Substitutions in an antibody Fv against a HicB-like antitoxin

The target was a bacterial protein containing a HicB-like antitoxin domain. Its site combined a strand surface bearing arginine, methionine and tyrosine, a proline-glycine loop, and a helix with both hydrophobic and polar side chains.

Target sequence: MVEIQPIRVQVELEEDGRFLASVPDLPGVMAYGSNADEAIRKVKSIALQVLADMIESGDDVPAPLKVLFAA

Starting Fv: VH: QVQLVQSGAEVKKPGSSVKVSCKASGGTFSDYFIHWVRQAPGQGLEWIGRIDPSDGWTNYNQKFKGRATITADKSTSTAYMELSSLRSEDTAVYYCARDMFADGTYPAYWGQGTLVTVSS VL: QIQLTQSPSSLSASVGDRVTITCSASSSVSVLYWYQQKPGKAPKAWIYYTSRLMSGVPSRFSGSGSGTDYTLTISSLQPEDFATYYCQQYKSSTVTFGGGTKVEIK

Here is the predicted structure of the unmutated complex.
Amino acid sequence: MVEIQPIRVQVELEEDGRFLASVPDLPGVMAYGSNADEAIRKVKSIALQVLADMIESGDDVPAPLKVLFAA
Amino acid sequence: QVQLVQSGAEVKKPGSSVKVSCKASGGTFSDYFIHWVRQAPGQGLEWIGRIDPSDGWTNYNQKFKGRATITADKSTSTAYMELSSLRSEDTAVYYCARDMFADGTYPAYWGQGTLVTVSS
Amino acid sequence: QIQLTQSPSSLSASVGDRVTITCSASSSVSVLYWYQQKPGKAPKAWIYYTSRLMSGVPSRFSGSGSGTDYTLTISSLQPEDFATYYCQQYKSSTVTFGGGTKVEIK
Repeated sequence: MVEIQPIRVQVELEEDGRFLASVPDLPGVMAYGSNADEAIRKVKSIALQVLADMIESGDDVPAPLKVLFAA
Repeated sequence: QVQLVQSGAEVKKPGSSVKVSCKASGGTFSDYFIHWVRQAPGQGLEWIGRIDPSDGWTNYNQKFKGRATITADKSTSTAYMELSSLRSEDTAVYYCARDMFADGTYPAYWGQGTLVTVSS
Repeated sequence: QIQLTQSPSSLSASVGDRVTITCSASSSVSVLYWYQQKPGKAPKAWIYYTSRLMSGVPSRFSGSGSGTDYTLTISSLQPEDFATYYCQQYKSSTVTFGGGTKVEIK
């Protein structure tokens, strides 16, 4: 049985004191914040923009997004 | 849509300073990084630095550290780049550019450029 | 900071040719960005996240690569594609550009 895994967000503290959030399934998608919550909110917003563009372009998307819609 | 309009061309003497303005419209100014990039005649693109207008956070190319100052005024939706101790090598077109995703990584929407000529 | 080396620095090609431009990074990067610039004009954002075309960019353009080695390809060169192309990367709060590749008419 295959389980659908969520789209993961990683957060790390940078040397300059800012938090960097990234989305491993979407290379290049990242955001900075003054705290982890802010960085996570920003990176989620950017990820959704990228995923929307991927859908419009007909590109393959992560499995969680494939099951979100039914036609 | 995003538009960036820069101040007009300038002729400067060596040792002086220049301050170029970049007025943004067609979006929320404070949400997106503003980058500054220059291009000397016949040469490639050179990143100067960037600013997050929401809190004034800046990052600079090490080459310009101590000479470049990037600021933003949210009330007028205008970013500024000031370059001091000008030399003839600073003759270039100076561009401002707004970030695509508000993450500081990809200057995507460019102003028309401002020619700064440094000559004696 | 990361150095980007574009190759070739210039090339001459005919309409209809397949053109490949390379961008090599001095150390590994996650993704690469591309710009098109015509004389007297500001650069235009062209390809982001290595392979994703900006809106309005013709499908004859493609981007690929990973790690240190990246390419921009034009499958069938058109008259409007004669321009200079720049690669760009972002790492550790720093943006750098490649030196550019000028595509000229043969």

Every structure and binding effect described here came from computed models of the complex, and none was measured. Antibody residues are labelled heavy or light and numbered sequentially along each chain; residues with no chain label belong to the target.

1. The first design combined heavy W57E, heavy D103Y and light Y49D, and it came out behind the starting Fv in the prediction. Heavy Trp57, in CDR-H2, had rested against Arg18 and Tyr32, and heavy Asp103, in CDR-H3, against Met30. Light Tyr49, in CDR-L2, had covered Gly28, Val29 and Val50. The variant could not be placed reliably, so its contacts were unknown. Trading aromatic rings for carboxylates probably removed useful packing, but no single substitution could be blamed.

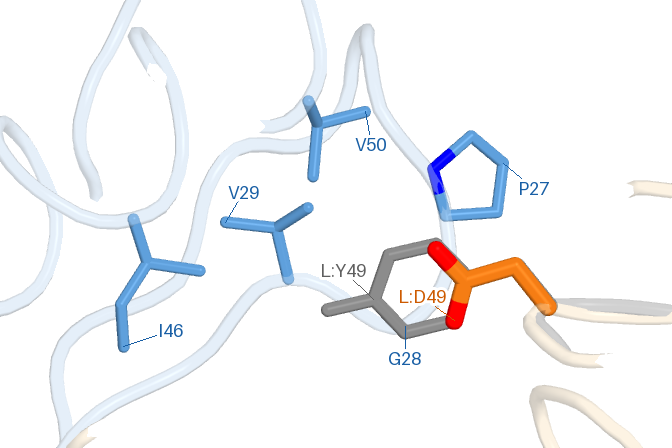
Light Y49D, laid onto the starting pose near Gly28, Val29 and Val50, with the old side chain in gray, the new one in orange and target residues in blue. In every panel, a dashed line is a polar contact in that particular model; the text goes by what most predictions agree on, which may be fewer bonds.

2. Heavy W57T and heavy F101L, also made on the starting Fv, lowered computed binding. Heavy Phe101, in CDR-H3, had lain against Ile46 and Gln49 on the target helix, while heavy Trp57 had covered Arg18 and Tyr32 on the strands. Threonine and leucine are smaller and lack a flat ring, so they may have covered these surfaces less well, although no dependable pose emerged to show it. The starting Fv remained the running best.

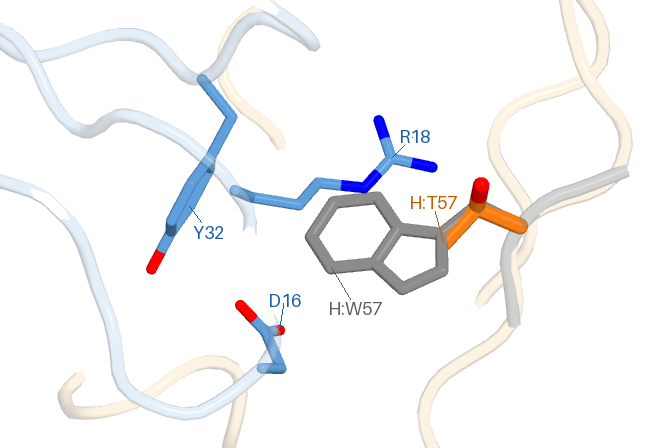
Heavy W57T, laid onto the starting pose beside Asp16, Arg18 and Tyr32.

3. With heavy D103S alone, the modelled interaction got stronger. Aspartate and serine both sat against Met30, so the contacts at this position did not explain the gain. One plausible reason was that a charged group is costly to strip of water beside a hydrophobic methionine, whereas a small neutral hydroxyl is more easily accommodated. This design became the running best.

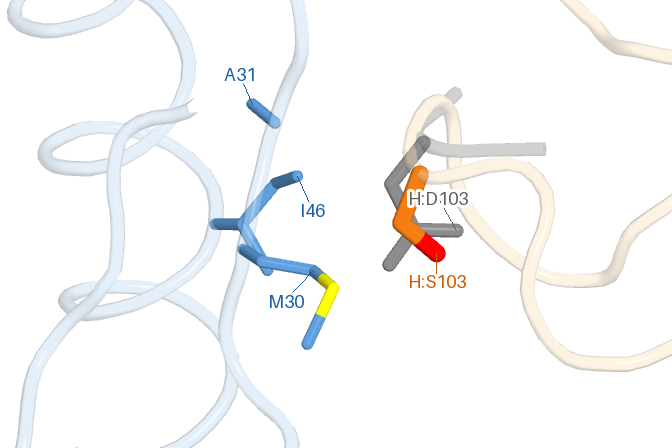
Heavy D103S with Met30, Ala31 and Ile46 of the target.

4. Heavy R50F, light Y49L and light S93W together were expected to hurt binding. Leucine at light 49 kept Gly28 but no longer reached Val29 or Val50. Heavy Arg50, in CDR-H2, had only grazed Tyr32, and phenylalanine found no lasting contact. In CDR-L3, tryptophan at light 93 settled against Arg18 and Tyr32, where serine had hardly met the target. Elsewhere, heavy Trp57 lost a contact with Asp16, heavy Thr105 left Met30, and light Val31 left Pro27. The added ring apparently could not repay these losses, and none of the substitutions was kept.

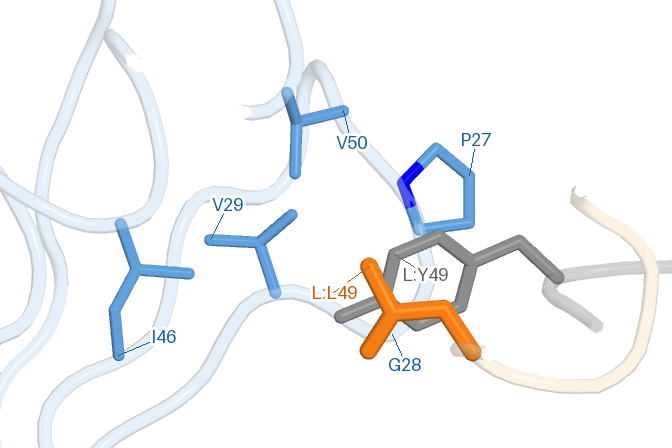
Light Y49L beside Pro27, Gly28, Val29 and Val50.

5. Light Y90F left computed binding about where it was. This CDR-L3 tyrosine had leaned on Met30 and hydrogen-bonded to Tyr32. Phenylalanine, lacking the hydroxyl, made nonpolar contact with Met30 and Tyr32, while heavy Ser103 slipped off Met30. The result suggested that the ring mattered more than the hydrogen bond, or that new packing made up for it. The running best kept its tyrosine.

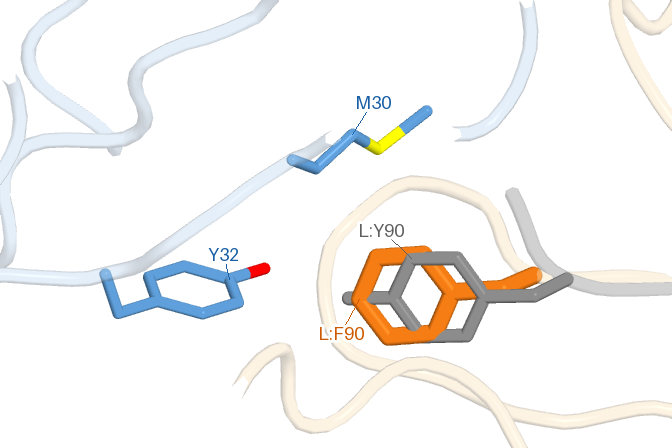
Light Y90F next to Met30 and Tyr32.

6. Pairing heavy F33M with heavy W57Y made the modelled interaction far weaker. In the running best, heavy Phe33 of CDR-H1 had touched Tyr32, and heavy Trp57 had spanned Asp16, Arg18 and Tyr32. The variant's position on the target was too uncertain to read contacts from. Altering both rings around Tyr32 may have undone that patch even though heavy 57 stayed aromatic, but the effects could not be separated. The pair was dropped.

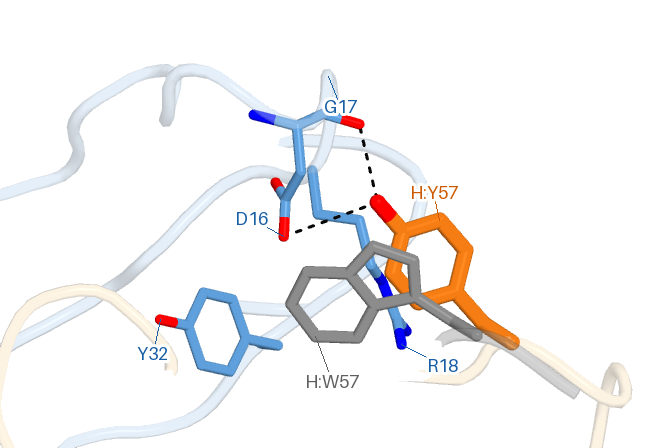
Heavy W57Y with Asp16, Arg18 and Tyr32.

7. The design carrying heavy F101Y and heavy S103N came out ahead in the prediction. Heavy Phe101 had touched only Ile46 in the running best; tyrosine lay across Ile46, Gln49 and Val50 and hydrogen-bonded to Asp53. Asparagine at heavy 103 exchanged packing against Met30 for a hydrogen bond to its backbone and contact with Ile46. Meanwhile, Asp53 lost its hydrogen bond from light Tyr48 in the framework and its salt bridge with light Arg52, and heavy Trp57 left Asp16. A ring with a polar tip seemed well suited to this partly hydrophobic, partly acidic helix, though either substitution could have supplied the gain. Both were carried forward.

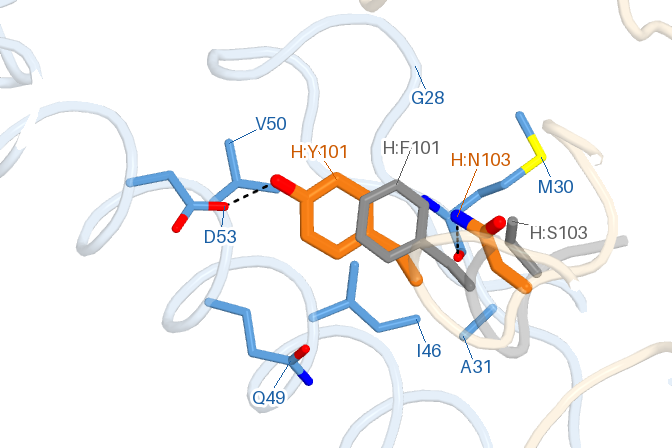
Heavy F101Y and heavy S103N among Met30, Ile46, Gln49, Val50 and Asp53.

8. Computed binding went up with light S30E. The serine, in CDR-L1, had only brushed Pro27 and Gly28, whereas the longer glutamate formed a hydrogen bond to the Gly28 backbone. Glycine leaves its backbone unusually accessible, and a carboxylate is a good partner for an amide NH, so reach and chemistry probably both contributed. The substitution joined the running best.

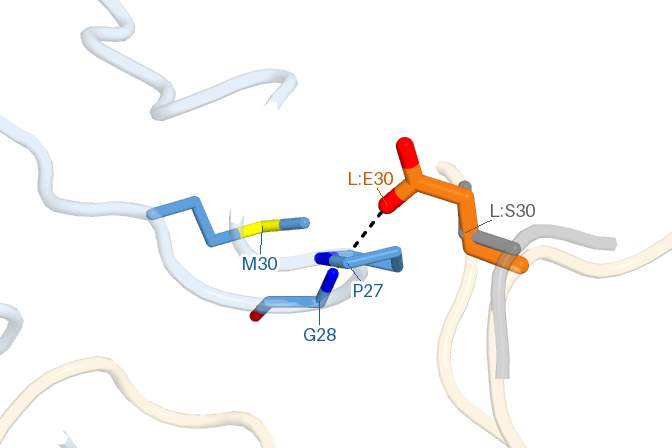
Light S30E near Pro27, Gly28 and Met30.

9. Light V31I put the design far behind the running best in the prediction. Valine at this CDR-L1 position had fitted against Pro27 and Gly28. Isoleucine held only Gly28, and the neighboring light Glu30 lost its hydrogen bond to that residue's backbone. The likely reading was that the fit here was tight enough for even an extra carbon to shift the loops out of register. Valine stayed.

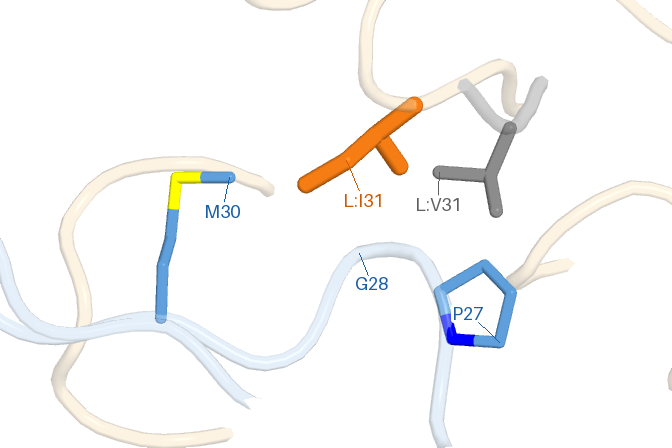
Light V31I beside Pro27, Gly28 and Met30.

10. Heavy Y101W weakened the modelled interaction. Tryptophan still covered Ile46 and Val50, but gave up Gln49 and the hydrogen bond to Asp53. Light Tyr48 regained its own bond to Asp53, which evidently did not compensate. Placing a hydroxyl at the end of the ring appeared to count for more than enlarging the ring, and tyrosine was retained.

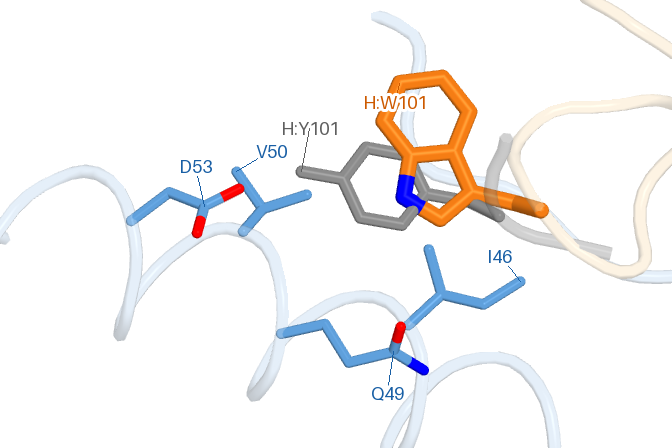
Heavy Y101W with Ile46, Gln49, Val50 and Asp53.

11. Heavy N59T, heavy M100Y and heavy N103S, taken together, were expected to help binding. Heavy 59, in CDR-H2, had no stable contact with the target before or after. Tyrosine at heavy 100, in CDR-H3, just reached Asp53, where methionine had made no regular contact. The restored heavy Ser103 kept the hydrogen bond to the Met30 backbone and rested against Met30 in place of Ile46. These modest changes did not clearly account for the gain, and an effect on loop shape was possible. All three substitutions entered the running best.

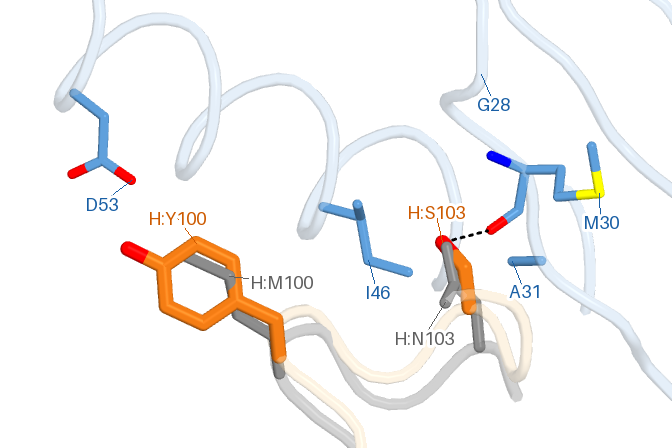
Heavy N103S and heavy M100Y near Met30, Ile46 and Asp53.

12. Light R52K came out roughly level in the prediction. The CDR-L2 arginine had hydrogen-bonded to Ser57 and the Asp53 backbone, lain along Met54 and formed a salt bridge with Asp59. Lysine preserved only the Met54 contact and the salt bridge. A long side chain ending in a positive charge therefore seemed to supply most of what this position offered. The running best was unchanged.

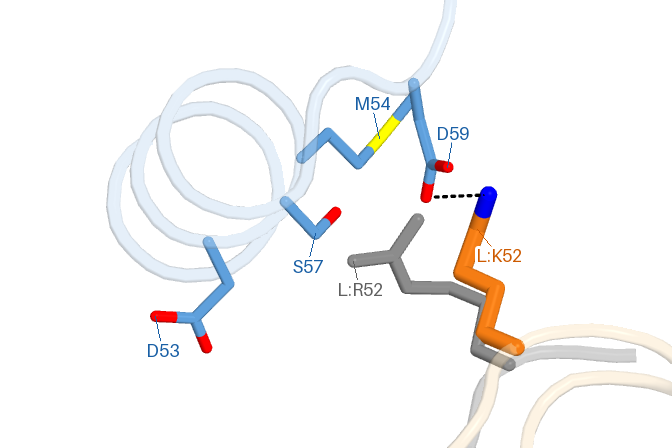
Light R52K with Asp53, Met54, Ser57 and Asp59.

13. Under heavy R50T, light V31W and light Y33T, computed binding went down sharply. Tryptophan at light 31 touched Gly28 and Met30 but not Pro27. The threonines lost the faint contacts of heavy Arg50 with Tyr32 and of light Tyr33, in CDR-L1, with Gly28. Heavy Ser103 came away from Met30 entirely, and heavy Trp57 traded Tyr32 for Asp16. New links did appear, a salt bridge from heavy Asp52 to Arg18 and a hydrogen bond from light Ser93 to Asp16. Crowding at light 31 would agree with the isoleucine result, though the threonines may have shared the blame. The design was set aside.

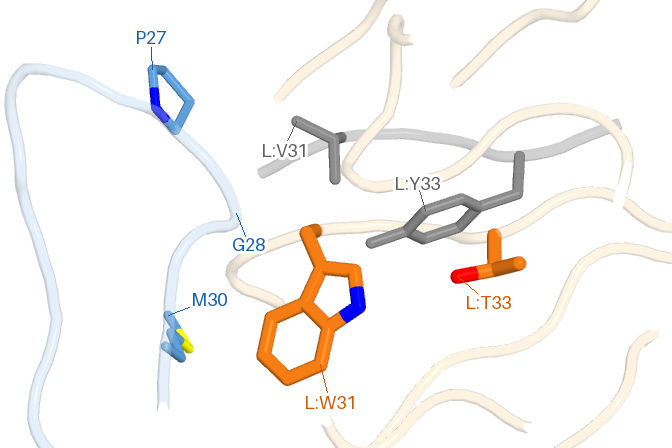
Light V31W and light Y33T beside Pro27, Gly28 and Met30.

14. Heavy S103T made little difference to the modelled interaction. Threonine lost serine's hydrogen bond to the Met30 backbone, but stayed against Met30 and also reached Ile46. Packing by the added methyl group may have balanced the missing bond. Serine remained in the running best.

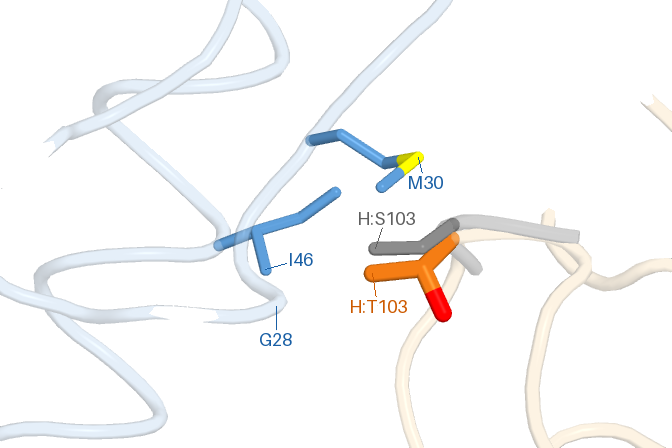
Heavy S103T with Gly28, Met30 and Ile46.

15. A design with heavy A102F, light Y49R and light Y90M fell far behind in the prediction. Phenylalanine at heavy 102, in CDR-H3, spread over Lys42, Ser45 and Ile46, where alanine had scarcely reached Ile46. Arginine at light 49, however, replaced the tyrosine's cover of Gly28, Val29 and Val50 with a hydrogen bond to the Pro27 backbone. Methionine at light 90 kept Met30 but lost the bond to Tyr32. Heavy Ser103 and heavy Thr105 both left Met30, although the latter gained Ile46 and heavy Phe33 gained Tyr32. Losses at the loop and around Met30 probably outweighed the new packing, and nothing was carried forward.

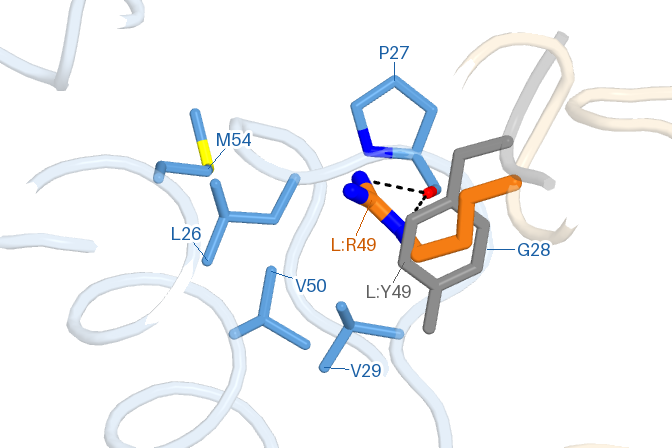
Light Y49R near Pro27, Gly28, Val29 and Val50.

The best design overall was design 11, which differed from the start by heavy N59T, heavy M100Y, heavy F101Y, heavy D103S and light S30E. Its computed binding was far stronger than that of the starting Fv, and its interface was predicted with confidence.

Final Fv: VH: QVQLVQSGAEVKKPGSSVKVSCKASGGTFSDYFIHWVRQAPGQGLEWIGRIDPSDGWTTYNQKFKGRATITADKSTSTAYMELSSLRSEDTAVYYCARDYYASGTYPAYWGQGTLVTVSS VL: QIQLTQSPSSLSASVGDRVTITCSASSSVEVLYWYQQKPGKAPKAWIYYTSRLMSGVPSRFSGSGSGTDYTLTISSLQPEDFATYYCQQYKSSTVTFGGGTKVEIK

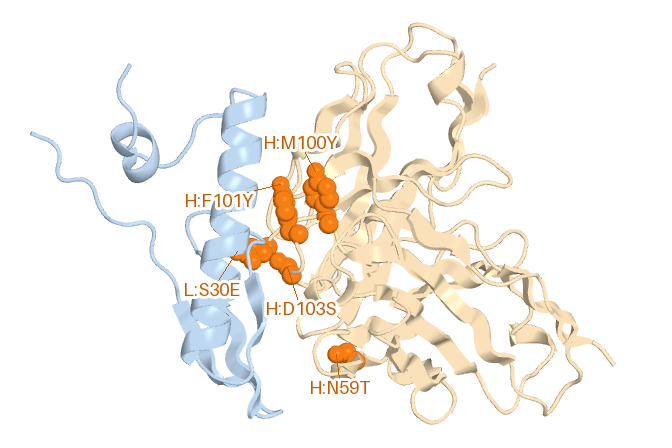
The whole final complex, with the target in pale blue, the Fv in pale orange and the side chains that differ from the start as orange spheres.

On the target helix, the predictions favored tyrosine at heavy 101, covering Ile46, Gln49 and Val50 while bonding to Asp53, and a long positive side chain at light 52, either arginine or lysine, facing Met54 and Asp59. At the Pro27 to Val29 loop they favored glutamate at light 30 to reach the backbone, a compact valine at light 31, and tyrosine at light 49 to bridge across to Val50.

On the strands, the preferred models placed heavy Trp57 over Arg18 and Tyr32, with the unvaried heavy Asp55 and heavy Thr105 meeting Arg18 and Met30 respectively. Around Met30 they favored a small, neutral, polar residue at heavy 103, such as serine or threonine, and accepted either tyrosine or phenylalanine at light 90.

The predictions argued against extra bulk at light 31, tryptophan at heavy 101 and aspartate at heavy 103. Every design that replaced heavy Trp57 or light Tyr49 also lost computed binding, so those rings looked worth keeping, although neither was ever changed alone.